# Antibody Fv mutants against a PH domain-containing protein from Brevundimonas naejangsanensis

Target sequence: MPTVDEISSQLRQLGGYEKWLGKREIQALTTILWEAEQVTGGVQGLYGSRMGLLVATDRRLIFLDKSMTGRLRVEDFPYDKITSIQYETGWIQGKICIYASGNRADITAITKAQVQPFAETIRARISGGSAPTTTTASAPEDLATKIDRLANLHRTGALSDEEFAAAKAKVLAE

Starting Fv, with heavy (HC) and light (LC) chains each numbered sequentially: VH: EVQLEESGGGLVTPGGSLRLSCAASGYTFSDYGMSWVRQTPEKRLEWVAFISDDGSDISYPDTVKGRFTISRDDAKNTLYLQMSSLQSEDTAMYYCTRVKKFSLDYWGRGTTLTVSS VL: QAVVTQESALTTSPGETVTLTCRSSTGAVTTDNLPNWVQEKPDHLFTGLIGAFNTRLAGVPVRFSGSLIGGKAALTITGAQTEDEAIYFCALDHGEHLVFGGGTKLTVL

Predicted starting complex, target first:
Amino acid sequence: MPTVDEISSQLRQLGGYEKWLGKREIQALTTILWEAEQVTGGVQGLYGSRMGLLVATDRRLIFLDKSMTGRLRVEDFPYDKITSIQYETGWIQGKICIYASGNRADITAITKAQVQPFAETIRARISGGSAPTTTTASAPEDLATKIDRLANLHRTGALSDEEFAAAKAKVLAE
Amino acid sequence: EVQLEESGGGLVTPGGSLRLSCAASGYTFSDYGMSWVRQTPEKRLEWVAFISDDGSDISYPDTVKGRFTISRDDAKNTLYLQMSSLQSEDTAMYYCTRVKKFSLDYWGRGTTLTVSS
Amino acid sequence: QAVVTQESALTTSPGETVTLTCRSSTGAVTTDNLPNWVQEKPDHLFTGLIGAFNTRLAGVPVRFSGSLIGGKAALTITGAQTEDEAIYFCALDHGEHLVFGGGTKLTVL
Repeated sequence: MPTVDEISSQLRQLGGYEKWLGKREIQALTTILWEAEQVTGGVQGLYGSRMGLLVATDRRLIFLDKSMTGRLRVEDFPYDKITSIQYETGWIQGKICIYASGNRADITAITKAQVQPFAETIRARISGGSAPTTTTASAPEDLATKIDRLANLHRTGALSDEEFAAAKAKVLAE
Repeated sequence: EVQLEESGGGLVTPGGSLRLSCAASGYTFSDYGMSWVRQTPEKRLEWVAFISDDGSDISYPDTVKGRFTISRDDAKNTLYLQMSSLQSEDTAMYYCTRVKKFSLDYWGRGTTLTVSS
Repeated sequence: QAVVTQESALTTSPGETVTLTCRSSTGAVTTDNLPNWVQEKPDHLFTGLIGAFNTRLAGVPVRFSGSLIGGKAALTITGAQTEDEAIYFCALDHGEHLVFGGGTKLTVL
């Protein structure tokens, strides 16, 4: 069974989600998680009228909330039962929609910046493959990155020698 | 005591520009998102802008998008609203508000913008 | 264009229970709309009361509560007091934007 220390470490690695769960809730997870099950992600959100944590593991999604009496309540969504995951972002909140066997579960009130990375990771798991390693840079391009892209286009034949030289000169003049 | 104090309002002609400021005190400014809300002369409240606690997430309604820019200076505990291409319908009392999760919990006293020819 | 509708005015007496409502033109109000309730008192004094449909904000008296009733957001004041005379706005999240209602003027006689 996963230990309190293992779960806490996994949640800390994911951006400090252990701060949102108390020691008592983490201890409860040791009895809920399967042998060798690993926590791989999590977002805080609202499911119905319950504020809680949507946890991703290597096996399933788990929604956790604390009842008014302080008991941890659990609802799980095994990946093989999920037909799709969709997400939306608005002016302030994000939303994840879980579709399973003709049913729909909406997790709302999610921090916008967390929604897309979390949903994309889970979508890859539902597709039956490892999450693809992203090699696409989404940061603002610097000069070296622009030149490398032009050089790749030239090497593959997409740019002629003259086109490459002209484009390189234009980038350097910026 | 959380306190929010807006300033910089005034009278401008259509097409003009103005920057509003909001001085925050009584809490750790960098821990909270902030928003601007305006009240029109008809007493309608309209959301105008939002900026997240770390500044990475910024949102506007379509009515002001491209004309208004929200920003924050956490070292000075100050929220800003840079407004340009002002129109008569931008006439309102402008309030800065603190955003705790998804709630507008504290509001300033407001500063008045009048756009008139 | 979503429209959020509130009663324009309500009158109550000290000690009475009063409920203000807030509906959306786009359909039934749910927790996804994250209803907020805000109080305006004279001289532009705005105070947040309720967020995330039923969360009482810091310093708000326990007589104020938020709920969902019949497809509307509701603010209930249990045992109204004379200082509760104010204008009450609700705000509903419609995804791309936050929409305020027109406000309810509550008179406490």

All structures, and all gains and losses in binding, were computed rather than measured.

## Mutant 1

The mutations were F to W at HC position 102, L to I at LC position 34 and G to R at LC position 95. HC F102 had contacted target I92, Q93 and A109, LC L34 target Q93 and A109, and LC G95 the target W91 backbone. The predicted loss was large. No reliable pose emerged, possibly because the altered shapes crowded target Q93.

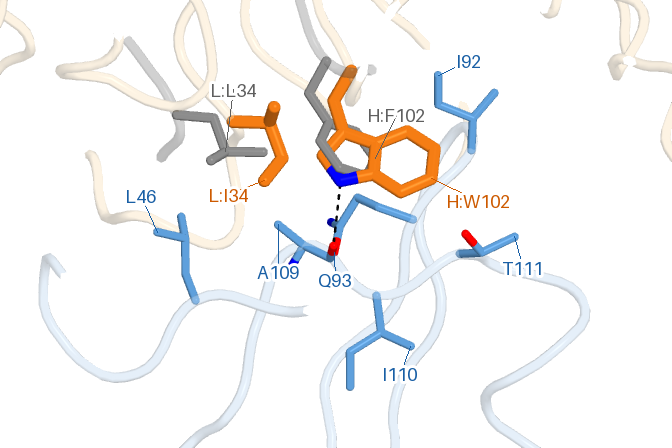
HC F to W at position 102 and LC L to I at position 34 (old side chains gray, new orange), near target I92, Q93 and A109 (blue). Here and below, any dashes link polar atoms that lie close in one sampled model; the text goes by what most predictions agree on, which may be fewer bonds.

## Mutant 2

This mutant combined F to L at HC position 50, S to D at HC position 59 and L to V at LC position 34. HC F50 had rested against target W91 and I92, HC S59 had hydrogen-bonded to the target W91 backbone, and LC L34 had touched target Q93 and A109. Computed binding went down sharply. Placement was uncertain; smaller hydrophobic groups and a new charge may have suited this nonpolar patch poorly.

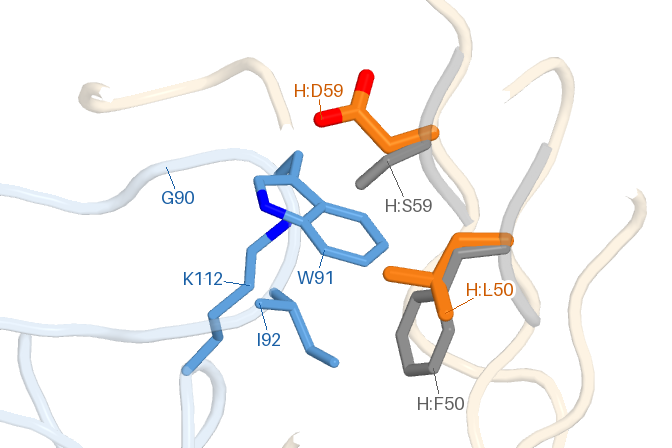
HC F to L at position 50 and S to D at position 59, overlaid on the earlier pose near target W91 and I92.

## Mutant 3

HC F to L at position 50 and S to D at position 59 recurred, with LC L to F at position 98. All the original residues had touched target W91. The predicted effect was strongly negative, again without a dependable pose. Suspicion fell on the shared HC pair, though it was never tested alone.

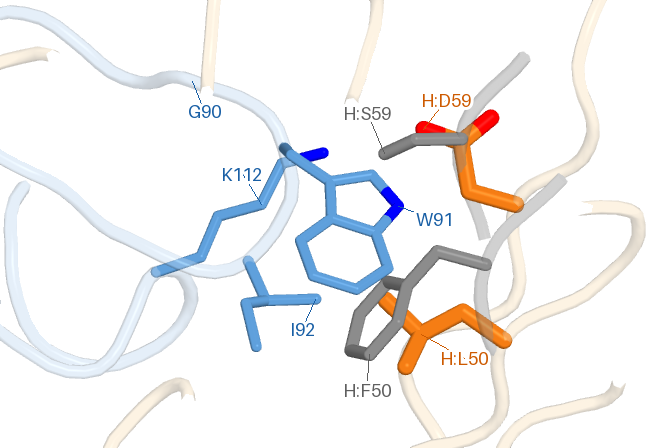
HC F to L at position 50 and S to D at position 59, near target W91 and K112.

## Mutant 4

The mutations were V to F at HC position 99, K to Y at HC position 101 and G to M at LC position 95. HC V99 had grazed target I92, HC K101 had hydrogen-bonded to target Q44, and LC G95 to the target W91 backbone. A predicted gain made this the incumbent.

HC F99 packed against target I92, while HC Y101 contacted target Q44 and M51 and bonded to the A109 backbone. LC M95 kept the backbone bond and reached target E88, T89 and Q93. The larger side chains probably filled unused space.

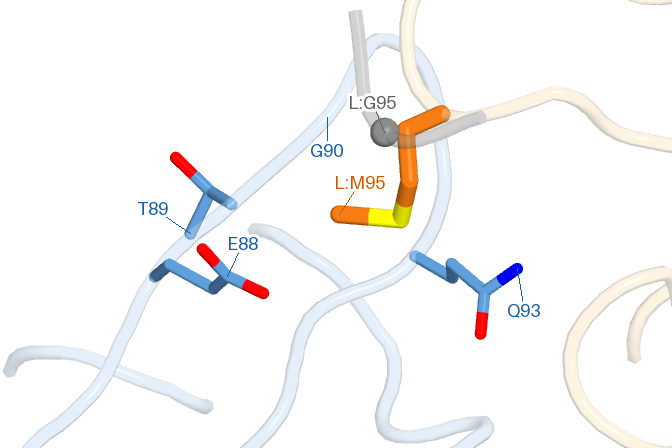
LC G to M at position 95, near target E88, T89 and Q93.

## Mutant 5

HC S to P at position 59 accompanied LC L to D at position 34 and E to T at position 96. HC S59 had bonded to target W91, LC E96 had brushed it, and LC L34 had contacted target Q93 and A109. Computed binding fell far below the incumbent's, with no trustworthy pose. Proline lacks serine's hydroxyl, and aspartate may have been costly to bury.

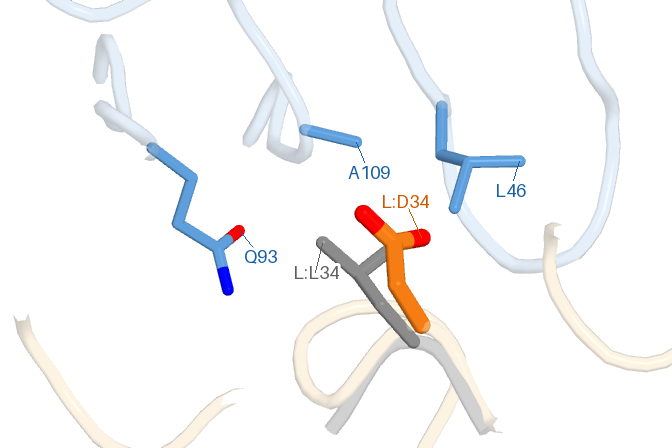
LC L to D at position 34, overlaid on the earlier pose near target L46, Q93 and A109.

## Mutant 6

The mutations were Y to Q at HC position 101, T to I at LC position 55 and M to G at LC position 95. HC Y101 had engaged target Q44, M51 and A109, LC T55 had skimmed target M51, and LC M95 had covered target E88, T89 and Q93. A large predicted loss followed. HC Q101 scarcely reached target Q44, LC I55 made no stable contact, and LC G95 kept only its backbone bond, suggesting that lost packing was responsible.

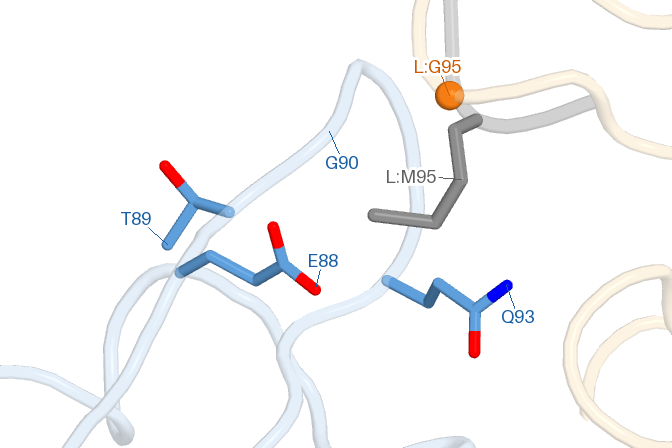
LC M to G at position 95, near target E88, T89 and Q93.

## Mutant 7

This mutant carried HC D to P at position 53, with LC E to Y at position 96 and L to N at position 98. HC D53 had lacked stable contacts; LC E96 had grazed target W91, and LC L98 had packed against it. The predicted effect was positive, and the mutant became the incumbent.

HC P53, F50 and S52 now met target Y17. LC Y96 hydrogen-bonded to target E88 and lay against G90, while LC N98 still touched target W91. HC Y101 gave up target Q44 and A109 but bonded through its backbone to target E18. Covering target Y17 and removing an acid near target E88 plausibly helped.

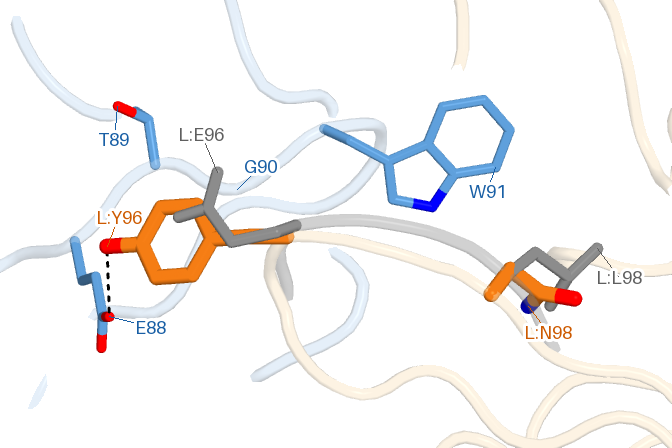
LC E to Y at position 96 and L to N at position 98, near target E88, G90 and W91, with the old binder overlaid on the new pose.

## Mutant 8

HC P to D at position 53 and F to I at position 99 joined LC Y to E at position 96. HC P53 had touched target Y17, HC F99 target Y17, E18 and I92, and LC Y96 target E88 and G90. Computed binding dropped steeply. HC D53 only brushed target Y17, HC I99 retained just target I92, and LC E96 lost its hold on target E88. Rings seemed to suit these surfaces better.

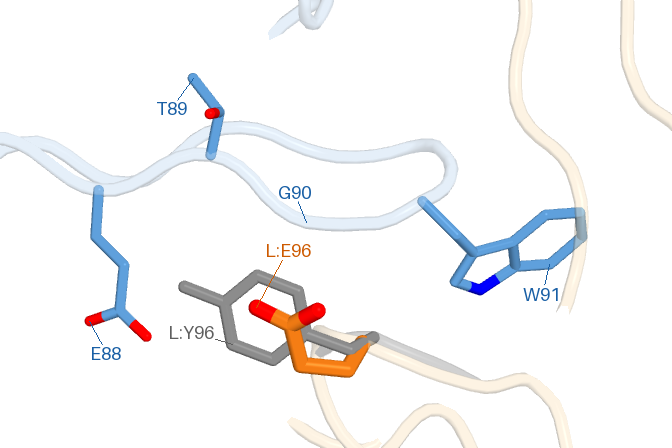
LC Y to E at position 96, near target E88, G90 and W91.

## Mutant 9

The HC mutations were D to S at position 31, F to S at position 50 and P to A at position 53. HC D31 had formed a salt bridge with target K19, HC F50 had contacted target Y17 and I92, and HC P53 target Y17. The predicted loss was substantial. The pose shifted, HC S31 and A53 lacked steady partners, and HC S50 merely grazed target W91. The smaller side chains probably could not anchor this edge.

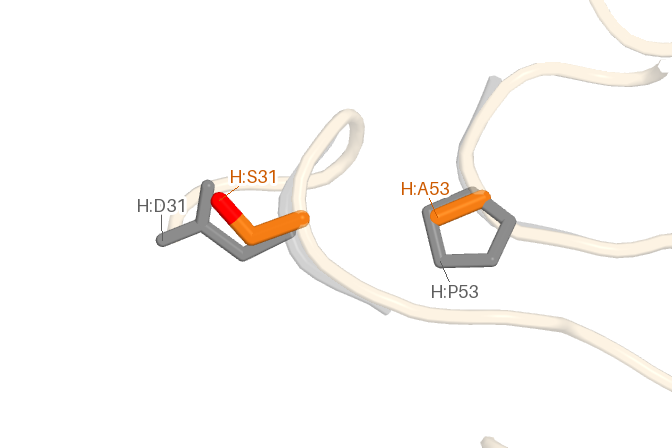
HC D to S at position 31 and P to A at position 53, with the old binder overlaid on the new pose and no target residue close enough to draw.

## Mutant 10

HC F to L at position 50 and Y to W at position 101 came with LC N to D at position 98. HC F50 had touched target Y17 and I92, HC Y101 target E18 and M51, and LC N98 target W91. The predicted effect was heavily negative. HC L50 kept only target I92, HC W101 moved to target Q44, and LC D98 stayed on target W91. HC S52, P53 and D57 also lost interactions with target Y17, a likely cost despite new contacts elsewhere.

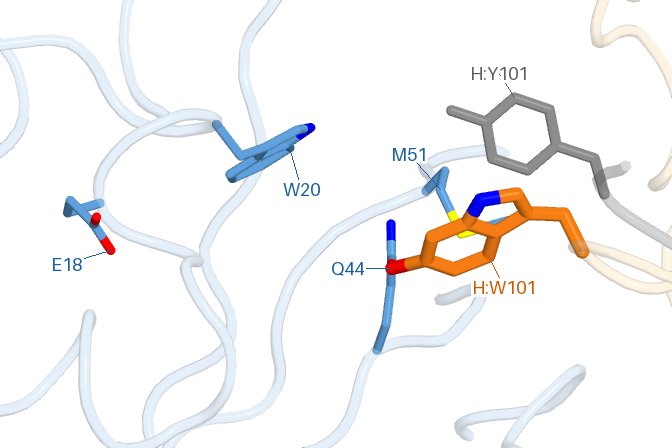
HC Y to W at position 101, near target E18, Q44 and M51.

## Mutant 11

The mutations were Y to R at HC position 101, L to F at LC position 34 and F to K at LC position 53. These sites had contacted target E18 and M51, Q93 and A109, and S49, respectively. Computed binding went down greatly. No credible pose remained to explain why, though every replacement of LC L34 so far had accompanied this result.

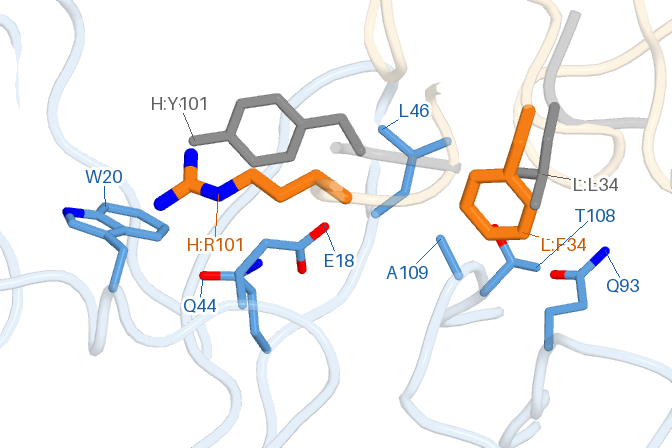
HC Y to R at position 101 and LC L to F at position 34, overlaid on the earlier pose near target E18, Q93 and A109.

## Mutant 12

HC L to F at position 104 was paired with LC T to I at position 55. HC L104 had made no stable target contact, and LC T55 had just reached target M51. Computed binding went up, giving a new incumbent. LC I55 packed against target M51, a reasonable hydrophobic match that had not formed in mutant 6 and so apparently depended on its surroundings. HC F104 remained off the target, leaving any contribution unexplained.

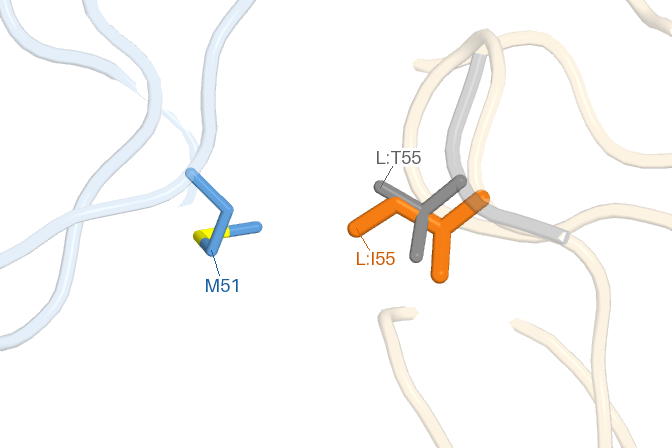
LC T to I at position 55, near target M51.

## Mutant 13

HC S to N at position 59 accompanied LC L to F at position 34 and D to T at position 93. HC S59 had hydrogen-bonded to target W91 and K112, and LC D93 to target W91 and Q93; LC L34 had touched target Q93 and A109. There was a large predicted loss. The pose was unresolved, perhaps because these closely fitted sites tolerated little change in shape.

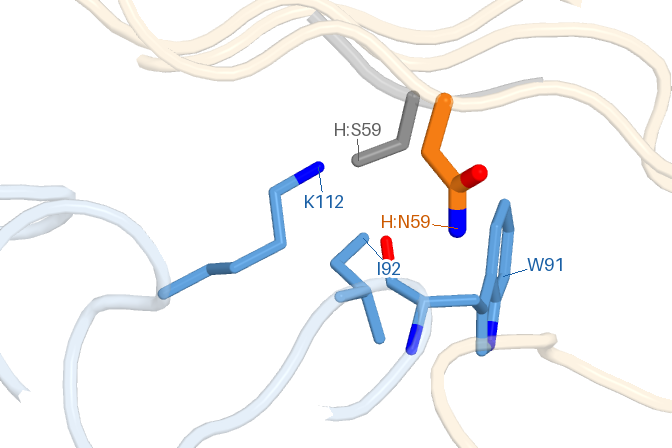
HC S to N at position 59, overlaid on the earlier pose near target W91, I92 and K112.

## Mutant 14

The mutations were F to W at HC positions 99 and 102 and D to Y at LC position 32. HC F99 had contacted target Y17, HC F102 target Y17, I92, Q93 and A109, and LC D32 had formed a salt bridge with target K95. The predicted effect was strongly negative. HC W99 switched to target I92, HC W102 added target I110, and LC Y32 added packing but lost the salt bridge. HC D57 and I58 lost bonds to target A113 and K112, respectively, so the extra bulk may have disturbed the fit.

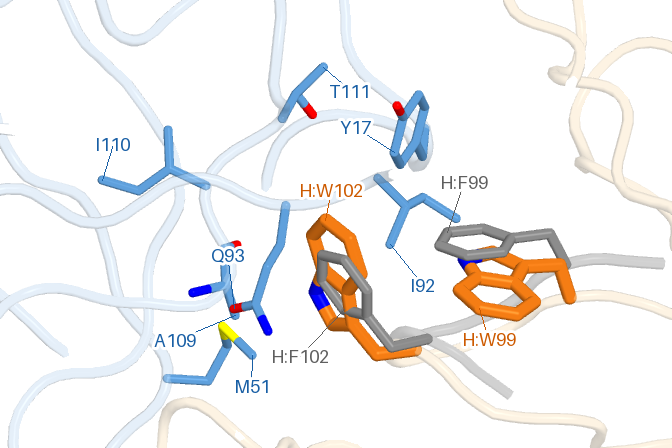
HC F to W at positions 99 and 102, near target Y17, I92 and A109.

## The final design and the target's preferences

Mutant 12 was best overall, with a confidently modelled interface and a large predicted gain over the start. It retained HC P53, F99, Y101 and F104, and LC I55, M95, Y96 and N98.

Final sequence: VH: EVQLEESGGGLVTPGGSLRLSCAASGYTFSDYGMSWVRQTPEKRLEWVAFISPDGSDISYPDTVKGRFTISRDDAKNTLYLQMSSLQSEDTAMYYCTRFKYFSFDYWGRGTTLTVSS VL: QAVVTQESALTTSPGETVTLTCRSSTGAVTTDNLPNWVQEKPDHLFTGLIGAFNIRLAGVPVRFSGSLIGGKAALTITGAQTEDEAIYFCALDHMYHNVFGGGTKLTVL

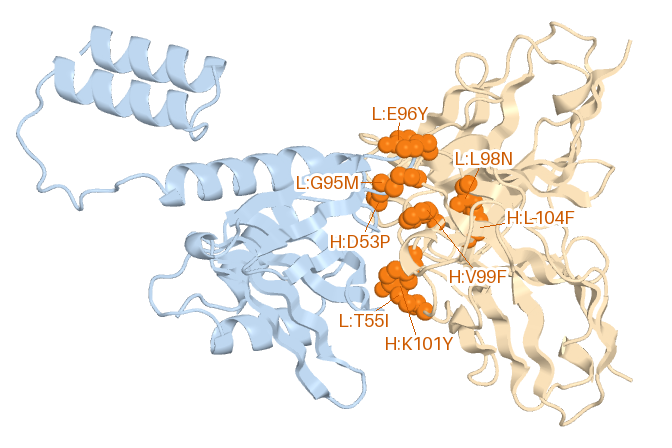
The final complex, with the target pale blue, the binder pale orange and side chains differing from the start as orange spheres.

Mutations were always tested together, so individual preferences remained inferences. The predictions favored rings at HC F50, P53, F99 and F102 around target Y17 and I92, and HC Y101 and LC I55 against target M51. Along target E88 to Q93, they favored LC M95 for packing, LC Y96 for packing and hydrogen bonding, and the original HC S59, LC L34 and LC D93. Acids at HC 31, HC 57 and LC 32 paired with target K19, K112 and K95, respectively.

The predictions disfavored mutants that shrank HC F50, replaced HC S59 or LC L34, restored acids at HC 53 and LC 96, or placed tryptophan at HC 99, 101 or 102.